# Fitting a nanobody to a DUF3630 family protein

How does a binder grip a surface that is both acidic and greasy? This site on a gammaproteobacterial DUF3630 family protein mixes carboxylates, which need polar partners when buried, with tryptophan and isoleucine side chains that invite nonpolar cover.

Target sequence: MSWMPISKDALENEIASQCKDISDEELAYFNKIRVPLESVKIERWGNTESGFVVAKVGATIIFYEDIEEGFEITELNEQGAISDYGASQFTLQQVINQLRASTS

Starting nanobody: QVQLQESGGGLEQAGDSLRLSCAASGLTSSNYYMGWFRQAPGKEREFVAYIFRRSGRTYYTNSVKGRFTISRDNAKNTVYLQMNSLKPEDTAVYYCARSSRFRGDDILGTVDYWGQGTQVTVSS

Folding the sequences together gives this model.
Amino acid sequence: MSWMPISKDALENEIASQCKDISDEELAYFNKIRVPLESVKIERWGNTESGFVVAKVGATIIFYEDIEEGFEITELNEQGAISDYGASQFTLQQVINQLRASTS
Amino acid sequence: QVQLQESGGGLEQAGDSLRLSCAASGLTSSNYYMGWFRQAPGKEREFVAYIFRRSGRTYYTNSVKGRFTISRDNAKNTVYLQMNSLKPEDTAVYYCARSSRFRGDDILGTVDYWGQGTQVTVSS
């Protein structure tokens, strides 16, 4: 099998692994904004699938895009689902630094 | 500049098979989604199939599920559409497409690059 949806445990391990690659300041910020992994609907090409919200800052969320294996930054739609995101495939460090810069 | 070149279109009988190819060339600095749309006369372009570059996960519009298969050759920057059990309603110009963003309420608007299209005609 070439692809499977990421499990909650596997994503927690991925986050922990990536936390080892960031500075103490970056980690402190992430711990401030992170949430316990929360299931969320993702609308993909006419299909309703699921994923996990990893962090929140106001209306902005970070989620893990498990098809191309990277973090993405978006906002939930009116139905509380993810339906608009880029092909960014950010590392955890990259999304942390983008949010830190934008919330200065 | 990114260019998408389709090939493999033609005239077929209902029940036959056809394989389309789309070769991508040009500089790319970002990740992307790549796939196929089609446009019948007098209709808007509609999504047919996408394949993700890394994972290989595929998505299909309902009317082609079980009949069409999208695949890729990442070394050649090429995607393929194998169309089996063709029906007259599959008649359309087929367009290769590349997108750097997904937006569920505007799938067409997310396409960054289109191919020139290849005609597929299926007679009954």
């Amino acid at each position: 099998m070439s692809w499977m949806p990421i499990s909650k445990d596997a994503l927690e391990n991925e986050i922990a692994s990536q936390c080892k690659d960031i500075s103490d300041e970056e980690l402190a910020y992430f711990n401030k904004i992170r949430v316990p992994l929360e299931s969320v609907k993702i609308e993909r090409w006419g299909n309703t699938e699921s994923g996990f919200v990893v962090a929140k800052v106001g209306a902005t969320i970070i989620f893990y895009e498990d098809i191309e294996e990277g973090f993405e930054i978006t906002e939930l739609n009116e139905q509380g689902a993810i339906s608009d995101y880029g092909a960014s495939q950010f590392t955890l460090q990259q999304v942390i630094n983008q949010l830190r810069a934008s919330t200065s | 500049q990114v260019q998408l070149q389709e090939s493999g279109g033609g005239l077929e009988q209902a029940g036959d098979s056809l394989r389309l190819s789309c070769a991508a060339s040009g500089l790319t600095s970002s990740n992307y989604y790549m796939g196929w749309f089609r446009q019948a006369p007098g209709k808007e372009r509609e999504f047919v199939a996408y394949i993700f570059r890394r994972s290989g996960r595929t998505y299909y519009t309902n009317s082609v599920k079980g009949r069409f298969t999208i695949s890729r050759d990442n070394a050649k920057n090429t995607v393929y559409l194998q169309m089996n059990s063709l029906k007259p309603e599959d008649t359309a110009v087929y367009y290769c497409a590349r997108s750097s963003r997904f937006r569920g309420d505007d799938i067409l608007g997310t396409v960054d690059y289109w191919g020139q299209g290849t005609q597929v005609t299926v007679s009954s």

Every structure and binding outcome here is computed from modeled complexes, not measured. Numbering is sequential along each chain, not by an antibody scheme. Mutations are always in the nanobody, and each candidate is built from and compared with the best design so far.

## Phe52Tyr + Arg57Glu

Problem: In CDR2, Phe52 contacts target Trp45, Ile67 and Glu68, while Arg57 contacts target Trp3 and Ile67 and salt-bridges Glu49. What follows from adding a hydroxyl and reversing a charge?

Solution: The candidate is predicted to bind far worse, with no reliable placement. Glutamate probably repels target Glu49, though the tyrosine may contribute.

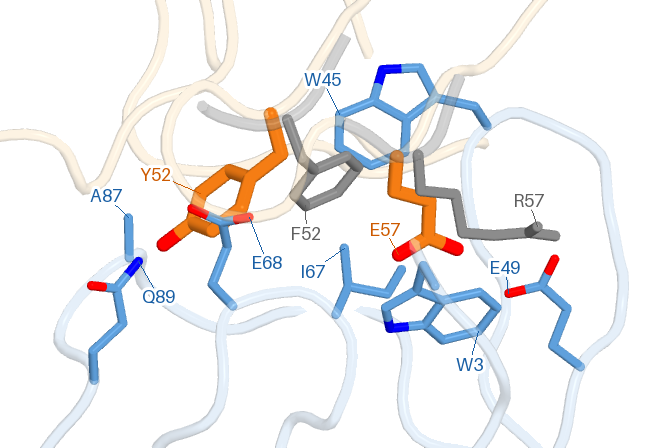
Phe52Tyr + Arg57Glu overlaid on the earlier pose near target Trp45, Glu49 and Ile67, with old side chains gray, new ones orange and target residues blue. Dashes in these pictures mark polar contacts in a single prediction; the text counts only contacts that most of the models share.

## Tyr50Phe + Tyr59Arg

Problem: Both CDR2 tyrosines touch target Trp45. Tyr59 also meets target Arg44, Asn47 and Ile67 and hydrogen-bonds to Glu49. Do their hydroxyls matter?

Solution: Predicted binding is about the same. Both replacements still touch target Trp45. Arg59 salt-bridges target Glu49 but approaches Arg44, so attraction and repulsion may cancel.

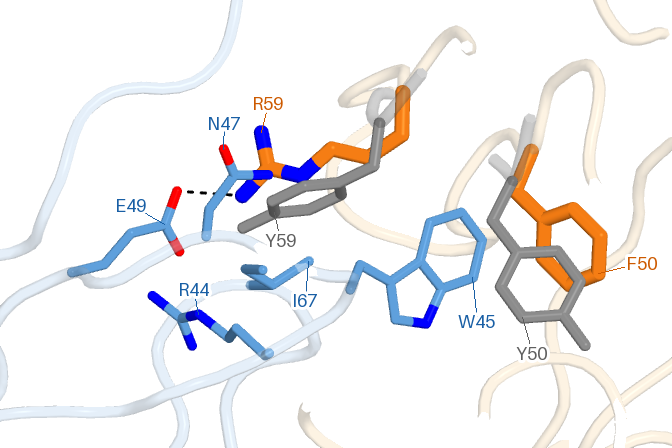
Tyr50Phe + Tyr59Arg with target Arg44, Trp45 and Glu49.

## Arg54Tyr + Gly104Asn

Problem: CDR2's Arg54 hydrogen-bonds to target Glu68 and salt-bridges Glu69. CDR3's Gly104 pairs backbones with target Ser83. Can neutral, polar side chains serve?

Solution: The models show little change in binding. Both residues keep their own backbone hydrogen bonds. Tyr54 lies against both glutamates and Asn104 against target Glu43 and Ser83, perhaps offsetting the lost salt bridge.

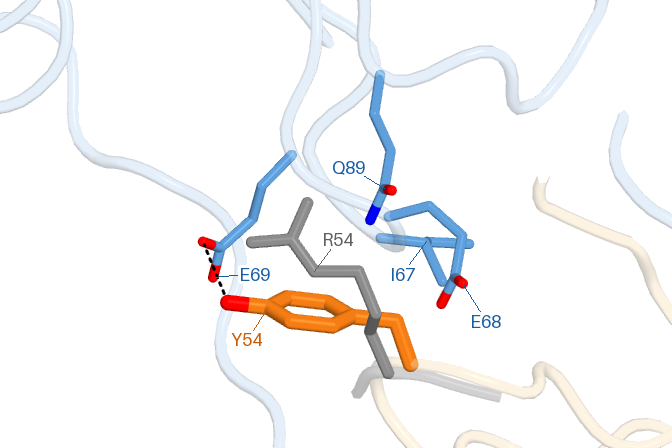
Arg54Tyr with target Glu68 and Glu69.

## Arg101Ser + Phe102Leu

Problem: In CDR3, Arg101 salt-bridges target Asp84. Phe102 covers target Glu43, Arg44, Trp45 and Ser83 and pairs backbones with Tyr85. What if both shrink?

Solution: This pair is predicted to bind worse, and its position is uncertain. Losing the salt bridge is a plausible cause, but is not tested alone.

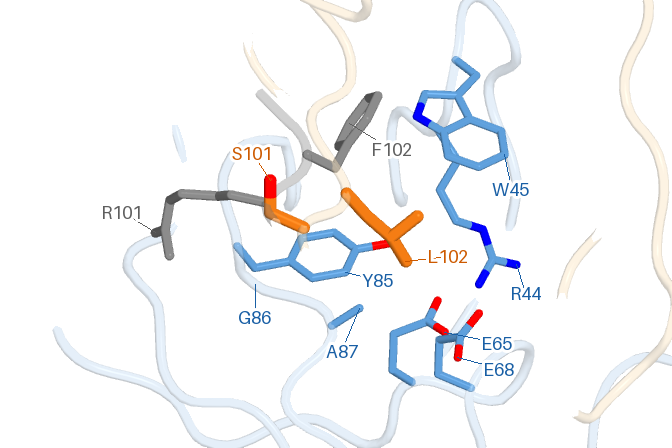
Arg101Ser + Phe102Leu with target Trp45, Tyr85 and Gly86.

## Tyr33Met + Tyr59Trp

Problem: CDR1's Tyr33 touches target Trp45 and Ala87, while Tyr59 hydrogen-bonds to target Glu49. How do a flexible chain and a larger ring compare?

Solution: Predicted binding holds roughly level. Met33 still touches target Trp45, and Trp59 covers target Arg44, Trp45 and Asn47. The bond to Glu49 disappears, suggesting that it is dispensable here.

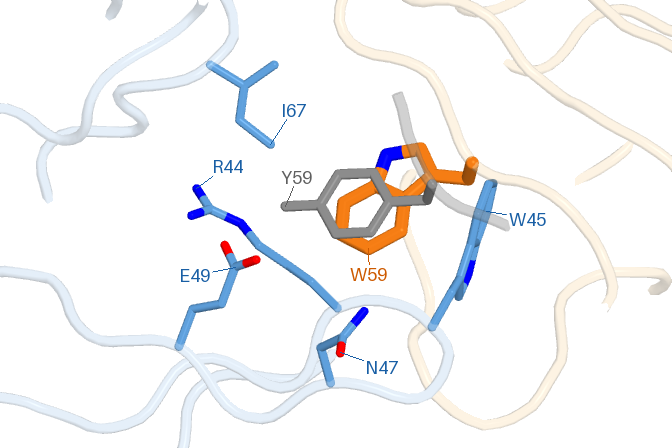
Tyr59Trp with target Arg44, Trp45 and Asn47.

## Phe102Ser + Asp105Ser

Problem: Phe102 spreads across the target from Glu43 to Tyr85, whereas nearby Asp105 has no steady partner. What do two serines do?

Solution: The candidate is predicted to bind better, and both mutations carry forward. Ser102 keeps the backbone bond to target Tyr85, and Ser105 grazes target Gly46. That bond may matter more than the ring, and removing an acid may suit this acidic surface.

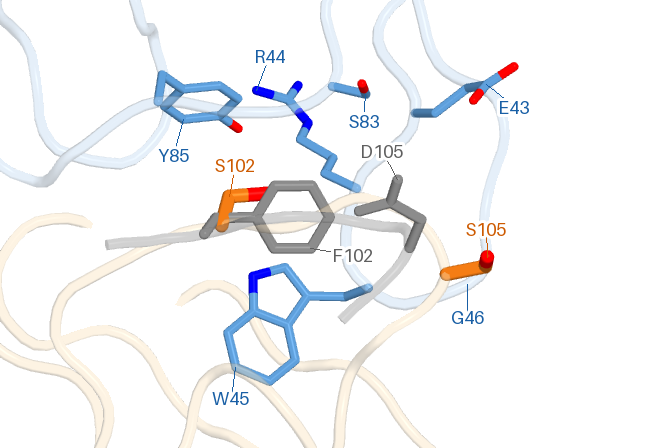
Phe102Ser + Asp105Ser with target Trp45, Gly46 and Tyr85.

## Ser99Arg + Ser100Thr

Problem: In CDR3, Ser99 brushes target Trp45, and Ser100 brushes target Gly86 and Ala87. Is there room for more?

Solution: Predicted binding is far worse, without a dependable pose. Arginine, much the larger change, may crowd target Trp45.

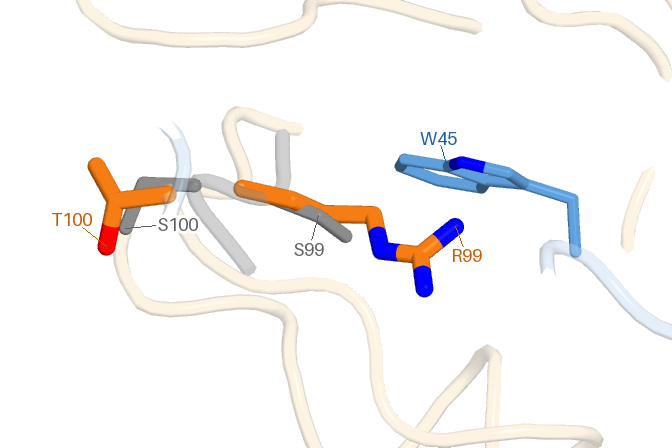
Ser99Arg + Ser100Thr with target Trp45.

## Arg54Ser + Arg101Gln

Problem: Arg54 salt-bridges target Glu69, and Arg101 salt-bridges target Asp84. Can hydrogen-bonding groups replace both charges?

Solution: This version is predicted to bind far worse and cannot be placed confidently. Since Tyr54 was tolerated without a charge, suspicion falls on losing Arg101 or on serine's small size.

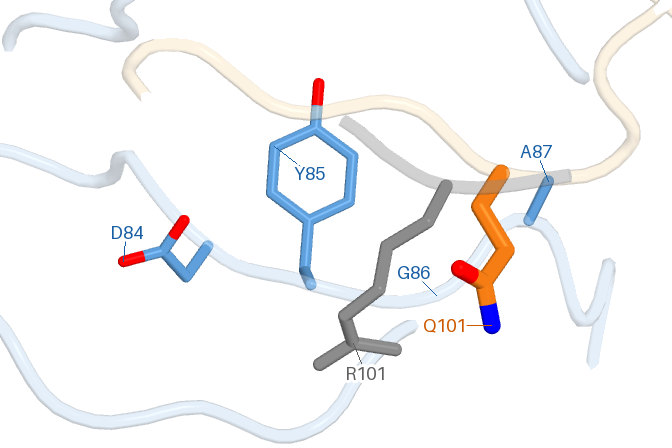
Arg101Gln with target Asp84, Tyr85 and Gly86.

## Tyr33Arg + Arg54Lys

Problem: Tyr33 now touches target Trp45, Glu68 and Ala87, and Arg54 engages target Glu68 and Glu69. What does extra positive charge bring?

Solution: The prediction is far worse binding. Arg33 salt-bridges target Glu68 but loses Ala87, while Lys54 merely touches target Glu69. The new ion pair apparently cannot repay the lost contacts.

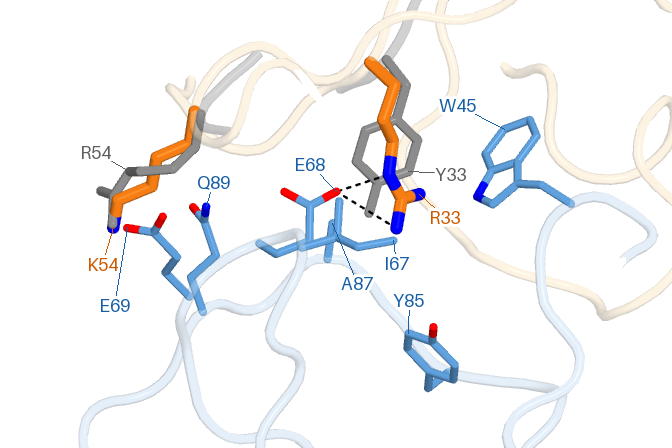
Tyr33Arg + Arg54Lys with target Trp45, Glu68 and Glu69.

## Arg54His + Tyr59Thr

Problem: Arg54 lies along target Glu68 and Glu69. Tyr59 hydrogen-bonds to target Arg44 and Glu49 beside Trp45. Will shorter polar residues reach?

Solution: They are predicted to bind far worse, with no trustworthy pose. The tolerated replacements at both positions were large, so lost reach is a reasonable guess.

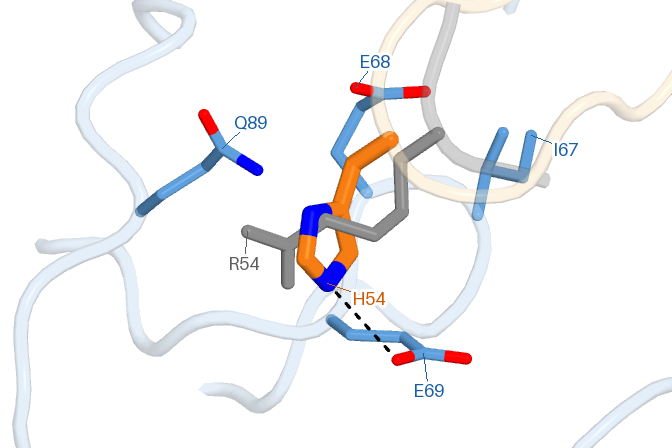
Arg54His with target Glu68 and Glu69.

## Arg57Lys + Gly104Ser

Problem: Arg57 touches target Trp3 and Ile67 and salt-bridges Glu49. Gly104 now pairs backbones with target Trp45 and Ser83. Are conservative swaps equivalent?

Solution: The candidate is predicted to bind worse. Lys57 keeps arginine's contacts. Ser104 gains a hydrogen bond to target Glu43 but loses the one to Trp45, perhaps because the loop adjusts.

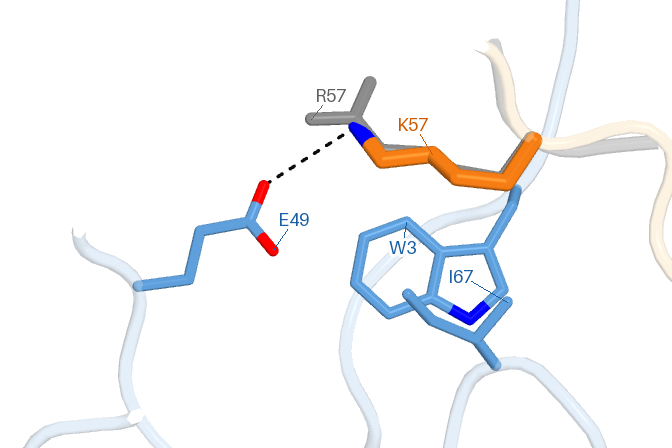
Arg57Lys with target Trp3, Glu49 and Ile67.

## Tyr33Val + Gly104Met

Problem: Tyr33 spans target Trp45, Glu68 and Ala87, and Gly104 hugs the target backbone. What if bulk moves from one to the other?

Solution: Modeled binding is far worse, and the pose is unresolved. Valine may leave a gap, or methionine may obstruct the backbone pairing.

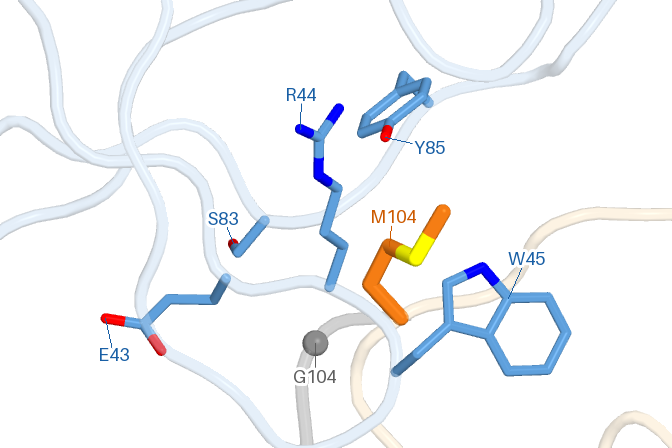
Gly104Met with target Glu43, Trp45 and Ser83.

## Ser100Asn + Ile107Ser

Problem: Ser100 skims target Gly86 and Ala87, while CDR3's Ile107 rests on target Trp45. How does a more polar pair fare?

Solution: It is predicted to bind worse. Asn100 makes a backbone bond to target Ala87, but Ser107 has no steady contact. Uncovering the tryptophan is the likely cost.

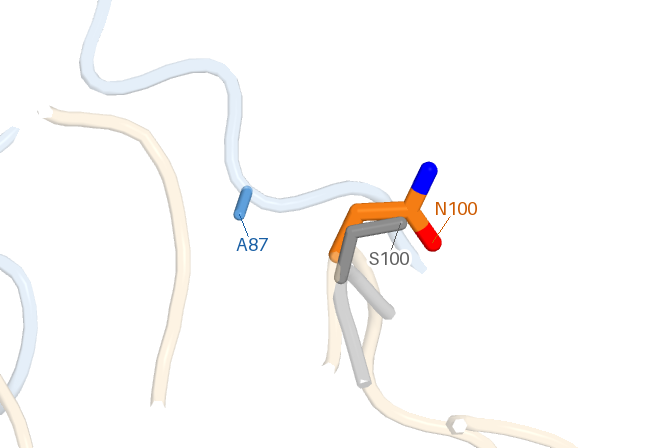
Ser100Asn with target Ala87.

## Ser55Asn + Ile107Phe

Problem: CDR2's Ser55 touches target Trp3 and Ile67, hydrogen-bonding to the latter's backbone. Ile107 touches target Trp45. What if both grow?

Solution: Worse binding is predicted. Asn55 keeps the hydrogen bond but loses packing against target Ile67, and Phe107 reaches target Trp45 and Gly46. CDR1 sheds contacts, suggesting that the bulk disturbs the fit.

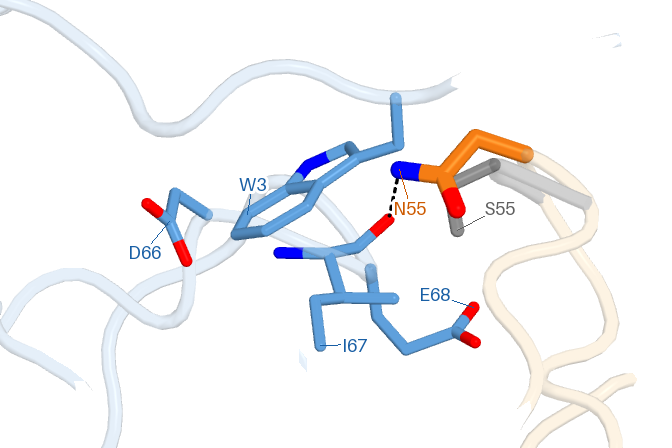
Ser55Asn with target Trp3 and Ile67.

## Tyr50Trp + Arg101Gly

Problem: Tyr50 touches target Trp45. Arg101 salt-bridges target Asp84 and lies along Tyr85 and Gly86. Can a larger ring stand in for that side chain?

Solution: This candidate is predicted to bind far worse. Trp50 still meets target Trp45, but the salt bridge vanishes and the nanobody shifts. Arg101 may be an anchor, although Trp50 could also force the move.

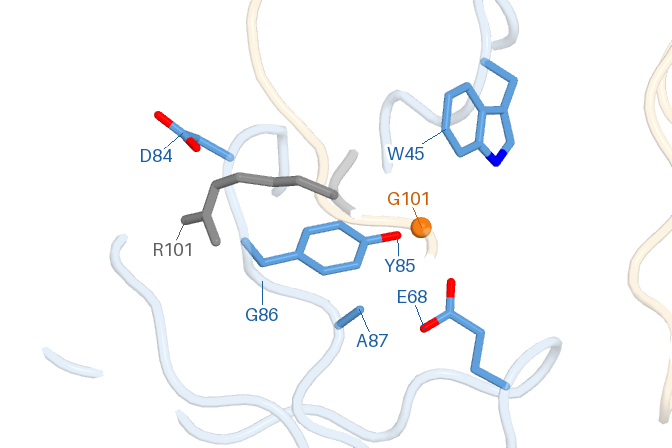
Arg101Gly with target Asp84, Tyr85 and Gly86.

## Tyr59Phe + Gly104Ala

Problem: Tyr59 hydrogen-bonds to target Arg44 and Glu49, and Gly104 to the backbone of target Trp45 and Ser83. What are a hydroxyl and a methyl worth?

Solution: The pair is predicted to bind worse. Phe59 loses both bonds, and Ala104 loses the one to Trp45. Either could matter, though the earlier Trp59 managed without bonding to Glu49.

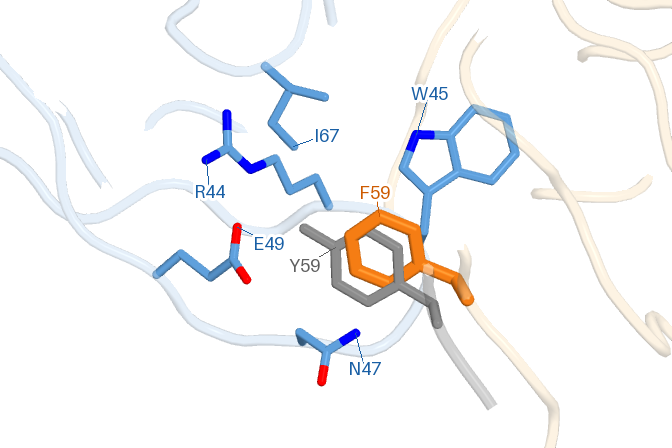
Tyr59Phe with target Arg44, Trp45 and Glu49.

## Tyr33His + Arg103Ala

Problem: Tyr33 touches target Trp45, Glu68 and Ala87, while CDR3's Arg103 salt-bridges target Asp84. What comes of trimming both?

Solution: The result is predicted to bind better, so both mutations stay. His33 retains target Glu68 and Ala87. Ala103 pairs backbones with target Tyr85, and Ser102 gains bonds to target Trp45 and Gly86. Closer loop seating may outweigh the lost salt bridge.

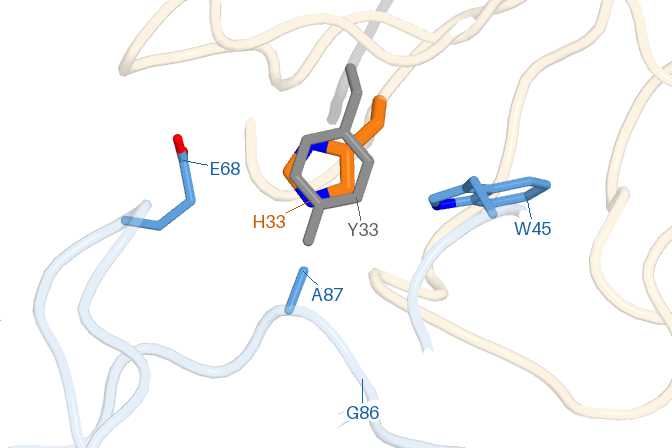
Tyr33His with target Trp45, Glu68 and Ala87.

## Tyr50Val + Ser100Thr

Problem: Tyr50 touches target Trp45, and Ser100 now pairs backbones with target Ala87. How do two branched side chains fit?

Solution: They are predicted to bind better and are kept. Thr100 only grazes the target, but Val50 holds target Trp45, now joined by the nanobody's Phe52 and Ser99. Valine may let these neighbors close in.

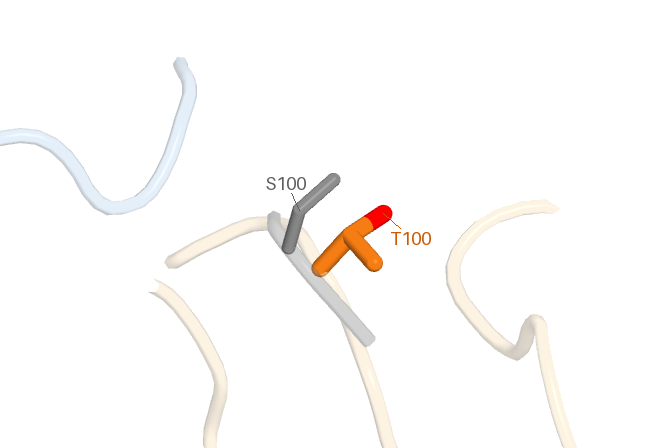
Ser100Thr, with no target residue close enough to draw.

## Ser99Arg + Gly104Ala

Problem: Ser99 now rests against target Trp45, and Gly104 pairs backbones with target Ser83. Can the altered loop take larger residues?

Solution: Predicted binding is far worse, with no convincing pose. Both candidates containing Arg99 fare this way, suggesting crowding, though alanine may add to it.

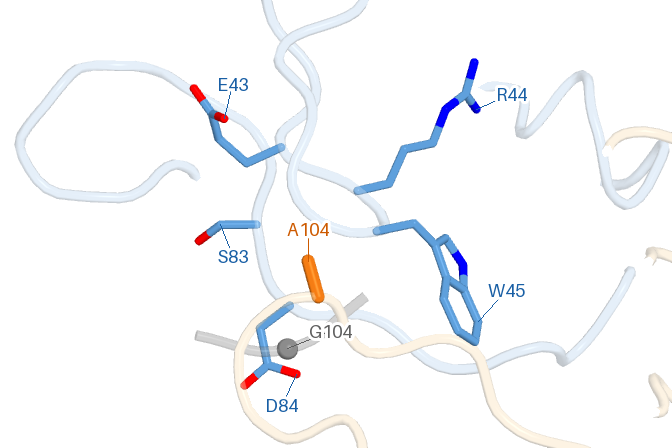
Gly104Ala with target Glu43, Trp45 and Ser83.

## What this target wants

The best design overall carries Tyr33His + Tyr50Val + Ser100Thr + Phe102Ser + Arg103Ala + Asp105Ser. It is predicted to bind far better than the start, with a confidently modeled interface.

Final nanobody: QVQLQESGGGLEQAGDSLRLSCAASGLTSSNYHMGWFRQAPGKEREFVAVIFRRSGRTYYTNSVKGRFTISRDNAKNTVYLQMNSLKPEDTAVYYCARSTRSAGSDILGTVDYWGQGTQVTVSS

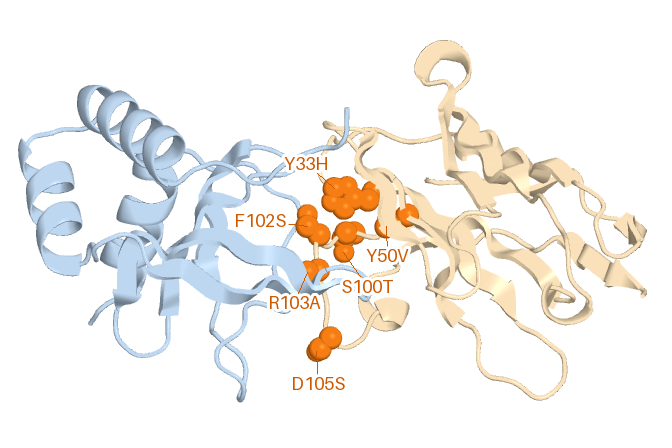
The final complex, with the target pale blue, the nanobody pale orange and side chains that differ from the start as orange spheres.

The predictions favor surrounding target Trp45 with nonpolar side chains: the nanobody's framework Phe47, Val50, Phe52 and Ile107, with small Ser99 and a large residue such as Tyr59 alongside. They favor Arg57 facing target Glu49, Arg101 facing target Asp84, and compact His33, small Ser55 and a long side chain at 54 around target Glu68. Small, uncharged residues at nanobody positions 102 to 105 let the loop pair backbones with the target between Ser83 and Gly86.

Because mutations come in pairs, individual credit remains uncertain. Still, the predictions argue against an acid at 57, arginine at 99, replacing Arg101 or Ile107, and enlarging Gly104 once its neighbors are trimmed. Close fit appears to count for more than additional salt bridges.